Q: The target is CbiO, the ATPase component of an Enterobacterales cobalt ECF transporter, possibly just one domain of it: MAISSHDIDLIYEISDAVYVLRRGEVLAHGEPGEVFARSELMAQAGLTQPWLVKLHAQLGLPLCKTEENFLRGCEATR

The starting nanobody, numbered sequentially like the target, is: QVQLQESGGGLVQAGGSLRLSCAASGSISSRDPMGWYRQAPGKQREFVAISRLTTKYYAGSVKGRFTISRDNAKNTVYLQMNSLEPEDTAVYYCNVLQGSSLYWGQGTQVTVSA

Predicted complex (target, then binder):
Amino acid sequence: MAISSHDIDLIYEISDAVYVLRRGEVLAHGEPGEVFARSELMAQAGLTQPWLVKLHAQLGLPLCKTEENFLRGCEATR
Amino acid sequence: QVQLQESGGGLVQAGGSLRLSCAASGSISSRDPMGWYRQAPGKQREFVAISRLTTKYYAGSVKGRFTISRDNAKNTVYLQMNSLEPEDTAVYYCNVLQGSSLYWGQGTQVTVSA
Repeated sequence: MAISSHDIDLIYEISDAVYVLRRGEVLAHGEPGEVFARSELMAQAGLTQPWLVKLHAQLGLPLCKTEENFLRGCEATR
Repeated sequence: QVQLQESGGGLVQAGGSLRLSCAASGSISSRDPMGWYRQAPGKQREFVAISRLTTKYYAGSVKGRFTISRDNAKNTVYLQMNSLEPEDTAVYYCNVLQGSSLYWGQGTQVTVSA
């Protein structure tokens, strides 16, 4: 599956569950924050990580589901 | 490939202000997060501020005193630092996340004297 980085950001924010495919095979599935945080998996699938996930993984900021949560410091809202 | 150059550091008295600049070379999108970290002697590097599109987020210790801003036409991010305290003394680094790559500048020294 090929997704632009704009598309991956949207998919992350709106999805409860995701499937990552490569050549018709499921590489992983599950909660988007857990699945998309796996850098090697995303690279293997030819996908960029969502920006909120990259902030967490590379800069150590809290993992937030949405931009709105990020602005509030990722306080529990769900 | 991205190269970052910070400027604007210096010596200032407590209560004073400084504005840091970080110019990026290469192709940077407004969707690529840019930010500031700092490291004081003997301490771990800590987050200061980050900006992407219209989003701005700050560390609690600087919120209300520091303002991050961005001029996308110049590929430059700024940090306006007001009400400086001796505890703000550190080397300030800017960064950008582009794709899977994290780029850092060389750092600019900020020293706040009592």

A: All structures and binding effects here are computed estimates, untested by experiment.

Q: What does R31K+R52K+S100G do to the nanobody?

A: Arg31, Arg52 and Ser100 sit in CDR1, CDR2 and CDR3, respectively. Their contacts are unknown because the starting design, our template, cannot be placed reliably on the target. The mutant is predicted to bind worse, and its placement is also uncertain.

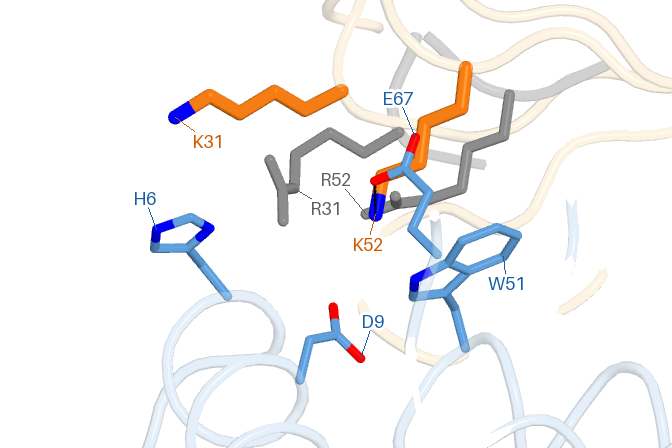
R52K and R31K are shown with target His6, Asp9, Trp51 and Glu67, with old side chains gray, new ones orange and target residues blue. These views use one predicted model apiece and draw its polar contacts as dashes; a bond that most other predictions lack is treated as absent in the text.

Q: What about R52I+G99E+S100L?

A: These CDR2 and CDR3 positions have no established partners. The combination is computed to be unfavorable, with no dependable structure to explain why.

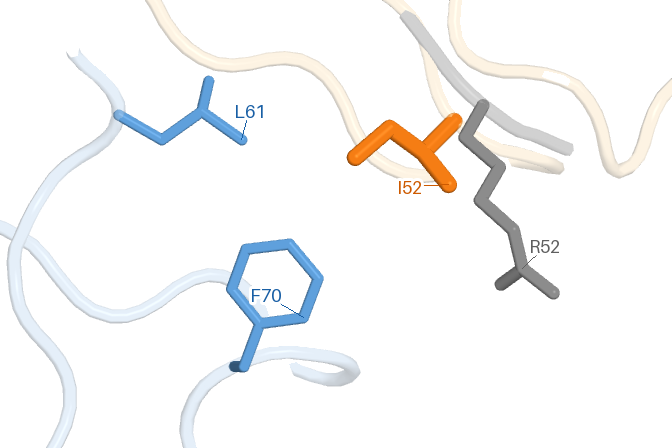
R52I is shown with target Leu61 and Phe70, the old binder overlaid on the new pose.

Q: And T55N?

A: Thr55 is in CDR2, its contacts unresolved. Asparagine is expected to hurt. It stays polar but lacks threonine's methyl group, though nothing shows whether that matters.

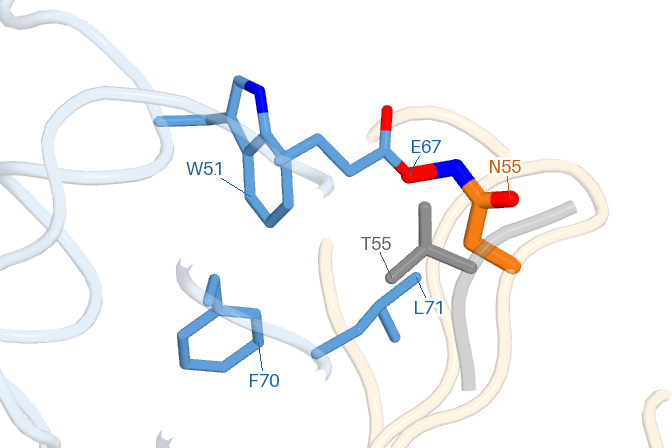
T55N appears with target Trp51, Glu67, Phe70 and Leu71.

Q: How does R31Q fare?

A: It removes a positive charge from CDR1, where the partners are unknown. The mutant is predicted to bind worse, and its binding mode remains unclear.

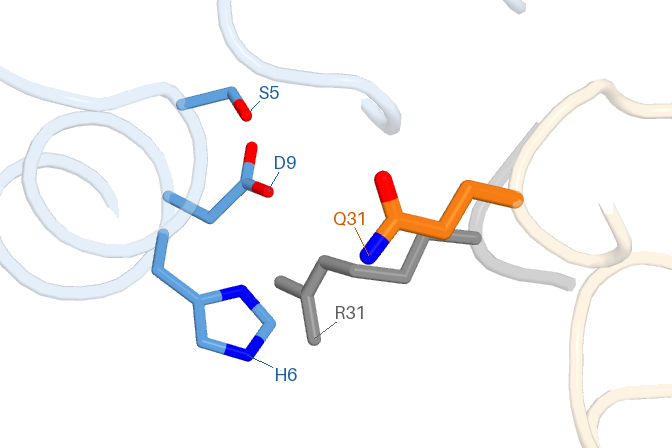
R31Q appears with target Ser5, His6 and Asp9.

Q: What does Y57E do?

A: Tyr57, a CDR2 aromatic with no assignable contacts, becomes acidic. This is computed to be unfavorable, for no clear structural reason.

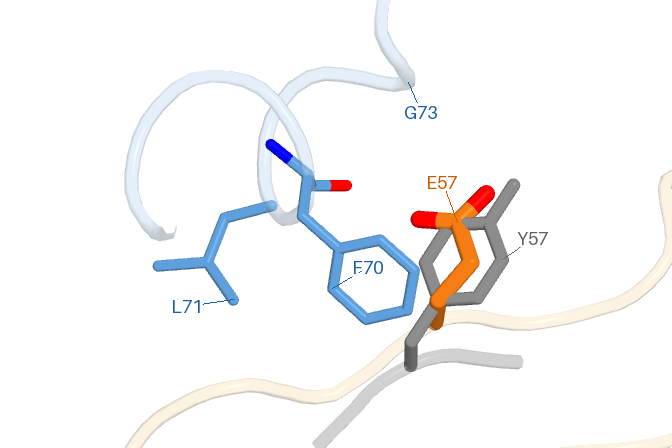
Y57E appears with target Phe70, Leu71 and Gly73.

Q: And Y57T?

A: The same tyrosine becomes small and polar. This is also expected to hurt, again without a trustworthy pose, so the starting design remains the template.

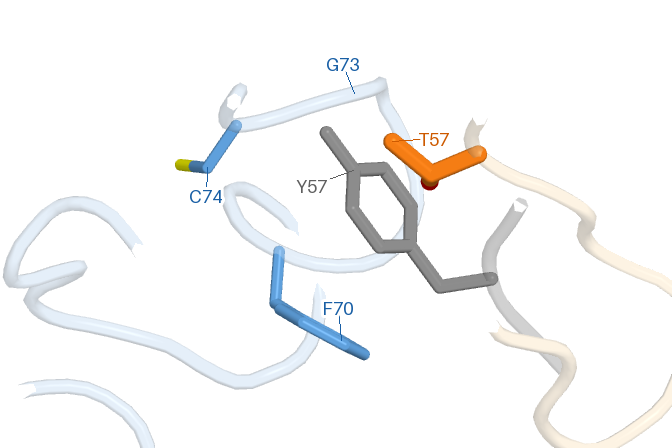
Y57T appears with target Phe70, Gly73 and Cys74.

Q: What about S100F?

A: Ser100 in CDR3, with no known partner, becomes a large aromatic. The mutant is predicted to bind far better and becomes the template. It adopts a well-defined pose, with Phe100 against target Ser39, Met42, Ala43, Thr48 and Gln49. The ring probably anchors CDR3 by covering a helix-and-loop patch that serine is too small to span.

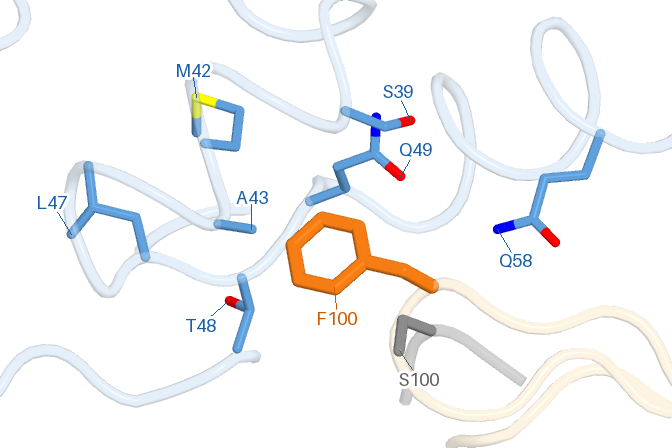
S100F appears with target Ser39, Met42, Ala43, Thr48 and Gln49.

Q: How does T55I+K56I+L102N compare?

A: In CDR2, Thr55 hydrogen-bonds to target Glu67 and rests against Phe70 and Leu71, while the binder's Lys56 grazes that leucine. In CDR3, Leu102 contacts target Gln58 and Leu59, with a backbone hydrogen bond to Gln58. The combination is predicted to destabilize the complex greatly. Ile55 keeps the packing and adds target Trp51 but loses the hydrogen bond, and Asn102 retains only glancing contact. Binder Tyr37 loses its bond to the target's Leu59 backbone, while binder Arg52 gains a salt bridge to target Glu67. The losses plausibly outweigh the gains, but no single mutation can be blamed.

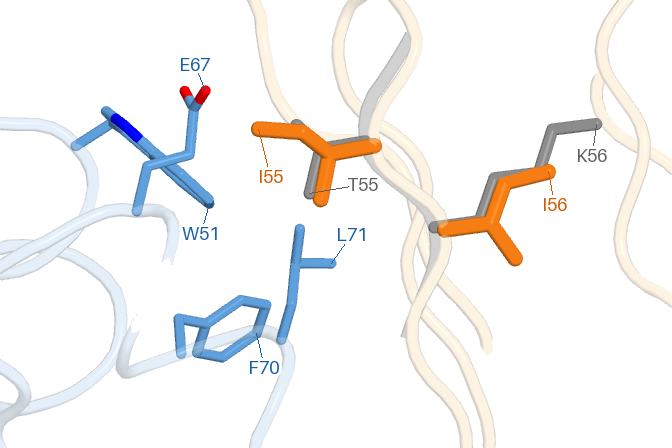
T55I and K56I appear with target Trp51, Glu67, Phe70 and Leu71.

Q: What about P33E+I50V+F100L?

A: Pro33 in CDR1 touches target Leu55, Ile50 in CDR2 touches target Leu55 and Phe70, and Phe100 covers the patch around target Met42. The mutant is predicted to bind far worse and has no reliable pose. A charge beside leucine, or the two smaller hydrophobic side chains, could be responsible.

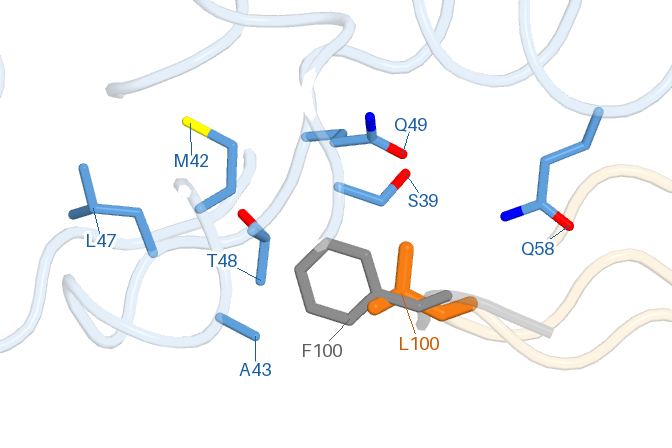
F100L appears with target Ser39, Met42, Ala43, Thr48 and Gln49.

Q: And T55I+L97Q+L102N?

A: Thr55 and Leu102 bond to target Glu67 and Gln58, respectively, while Leu97 in CDR3 lies against target Lys54, Leu55, Gln58 and Leu59. The set is computed to be strongly unfavorable. New contacts cannot be assigned, but making both binder leucines polar may weaken packing along that helix.

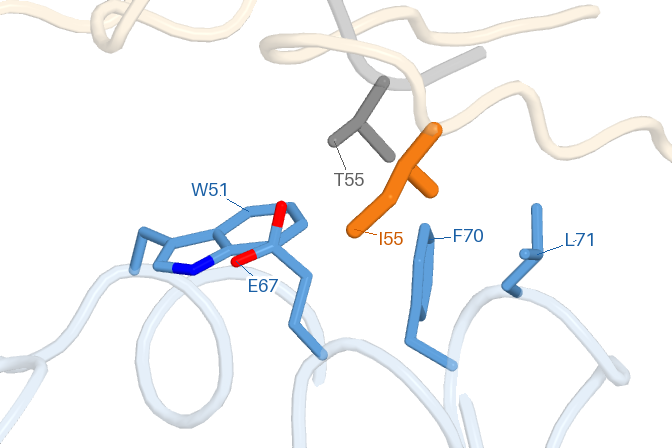
T55I appears with target Trp51, Glu67, Phe70 and Leu71.

Q: What does F100Q do?

A: It replaces the ring lying on the target's Met42 patch with a flexible amide. This is expected to hurt greatly. Gln100 only brushes target Leu47, Thr48, Gln49 and Gln58, and binder Leu102 loses its backbone bond to Gln58. The ring therefore seems both to supply packing and to position the neighboring backbone.

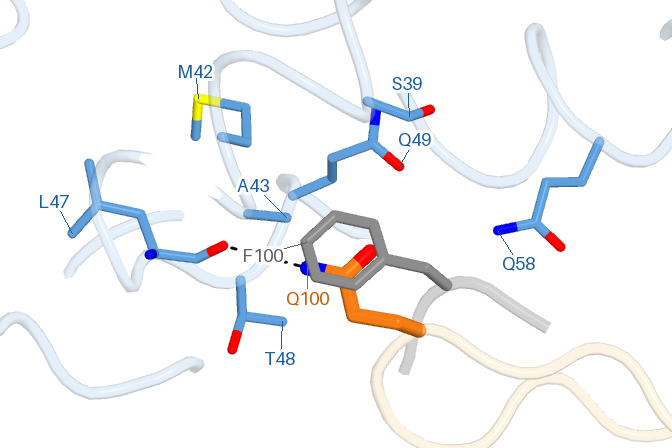
F100Q appears with target Met42, Leu47, Thr48, Gln49 and Gln58.

Q: How does P33G+Y57L+F100S fare?

A: Pro33 meets target Leu55, Tyr57 rests on target Phe70 and Gly73, and Phe100 occupies its patch. The mutant is predicted to bind far worse, and its placement becomes uncertain. Reverting to Ser100 is a likely contributor, though its effect is not isolated here.

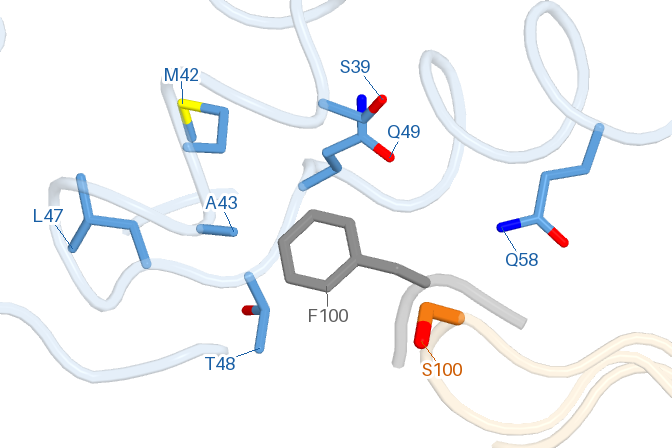
F100S appears with target Ser39, Met42, Ala43, Thr48 and Gln49.

Q: And N95R?

A: Asn95, at the base of CDR3, only just reaches target Leu59. Arginine is predicted to destabilize the complex severely, leaving no dependable pose. So faint a contact does not explain this, although a long, charged side chain may fit poorly beside leucine.

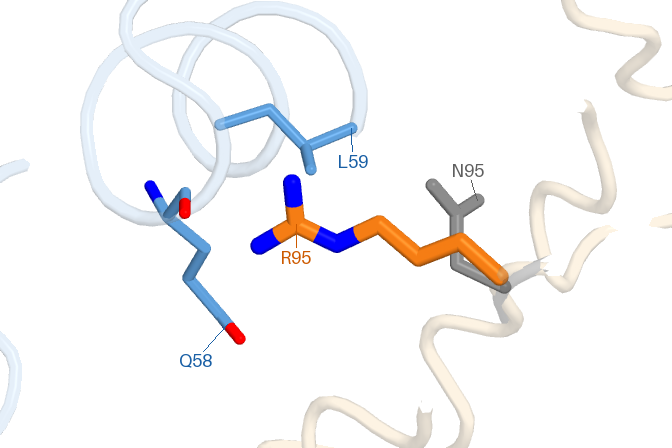
N95R is shown with target Gln58 and Leu59, the mutant overlaid on the template's pose.

Q: What about Y57G+L97Q+F100S?

A: These mutations replace side chains lying on target Phe70, the Lys54 to Leu59 stretch and the Met42 patch, respectively. Together they are computed to be highly unfavorable. The mutant cannot be placed with confidence, perhaps because it gives up packing in several places at once.

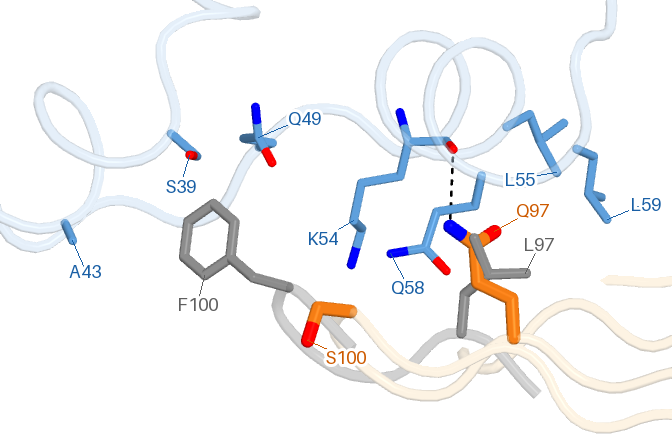
F100S and L97Q appear with target Ser39, Ala43, Gln49, Lys54, Leu55, Gln58 and Leu59.

Q: What does Y57K do?

A: Tyr57, resting on target Phe70 and Gly73, becomes long and positively charged. The mutant is predicted to bind better and becomes the template, keeping S100F. Lys57 still lies against target Phe70 and now hydrogen-bonds to its backbone, although binder Tyr37 loses its bond to target Leu59. Lysine probably suits this helix end because its carbon chain can pack while its amine reaches a carbonyl. Glutamate and threonine, tried on the starting design, lack that combination.

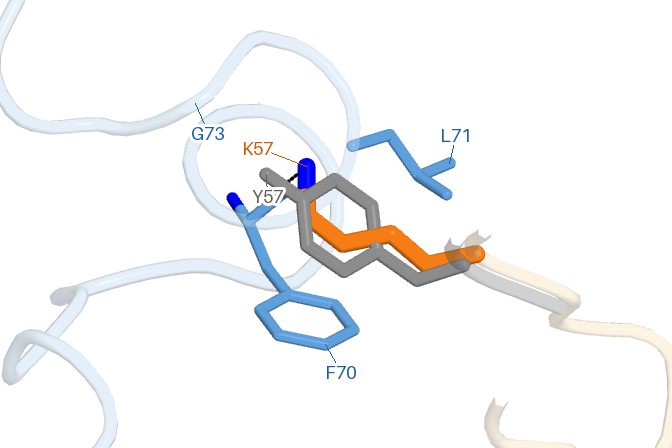
Y57K appears with target Phe70, Leu71 and Gly73.

Q: And P33L+L97S+S101G?

A: In this template, Pro33 touches target Trp51 and Leu55, Leu97 touches target Lys54, Gln58 and Leu59, and Ser101 in CDR3 skims target Gln58. The combination is expected to help and is carried forward. Leu33 keeps proline's partners and adds target Lys54, Ser97 hydrogen-bonds to target Lys54 and Gln58, and Gly101 stays peripheral. Binder Tyr37 regains its bond, and Lys57 adds one to the target's Leu71 backbone. Broader packing at 33 may complement a compact polar group at 97, but their contributions cannot be separated.

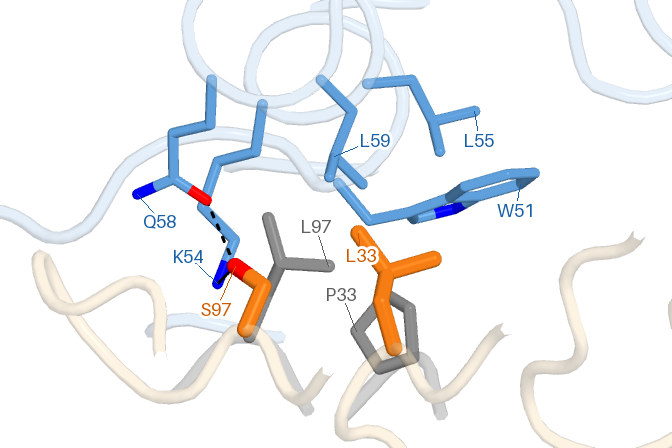
L97S and P33L appear with target Trp51, Lys54, Leu55, Gln58 and Leu59.

Q: Which design is best overall?

A: P33L+Y57K+L97S+S100F+S101G has a confidently modeled interface and is predicted to bind far better than the start: QVQLQESGGGLVQAGGSLRLSCAASGSISSRDLMGWYRQAPGKQREFVAISRLTTKKYAGSVKGRFTISRDNAKNTVYLQMNSLEPEDTAVYYCNVSQGFGLYWGQGTQVTVSA

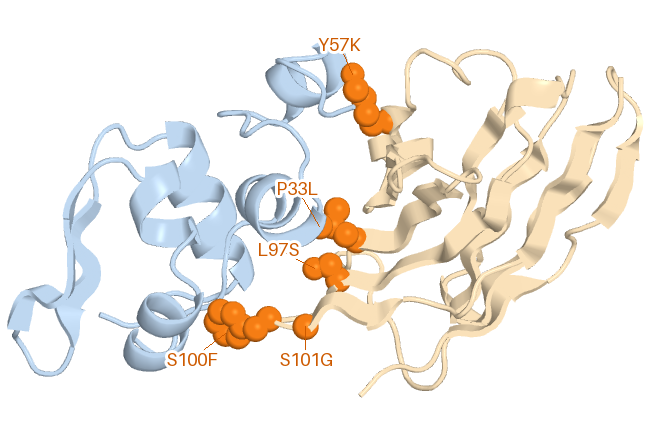
The whole final complex shows the target in pale blue and the binder in pale orange, with mutated side chains as orange spheres.

Q: What does this target want from a binder?

A: The predictions most clearly favor phenylalanine at binder position 100, covering the patch around target Met42. They also favor lysine at 57, donating hydrogen bonds to the target backbone at Phe70 and Leu71. Leu33, Ser97 and Gly101 are favored as a group, pairing hydrophobic packing with hydrogen bonds to target Lys54 and Gln58.

Unchanged residues complete the modeled interface. The binder's hydrophobic Tyr37, Phe47, Ile50, Leu102 and Trp104 cover target Leu55, Leu59, Leu61 and Phe70. Its Arg31, Arg52 and Thr55 supply polar partners for target His6, Asp9 and Glu67, respectively.

The predictions argue against serine or glutamine at 100 and arginine at 95. Ile55, Gln97, Leu100 and Asn102 also deserve caution, although they appear only in combinations with other mutations.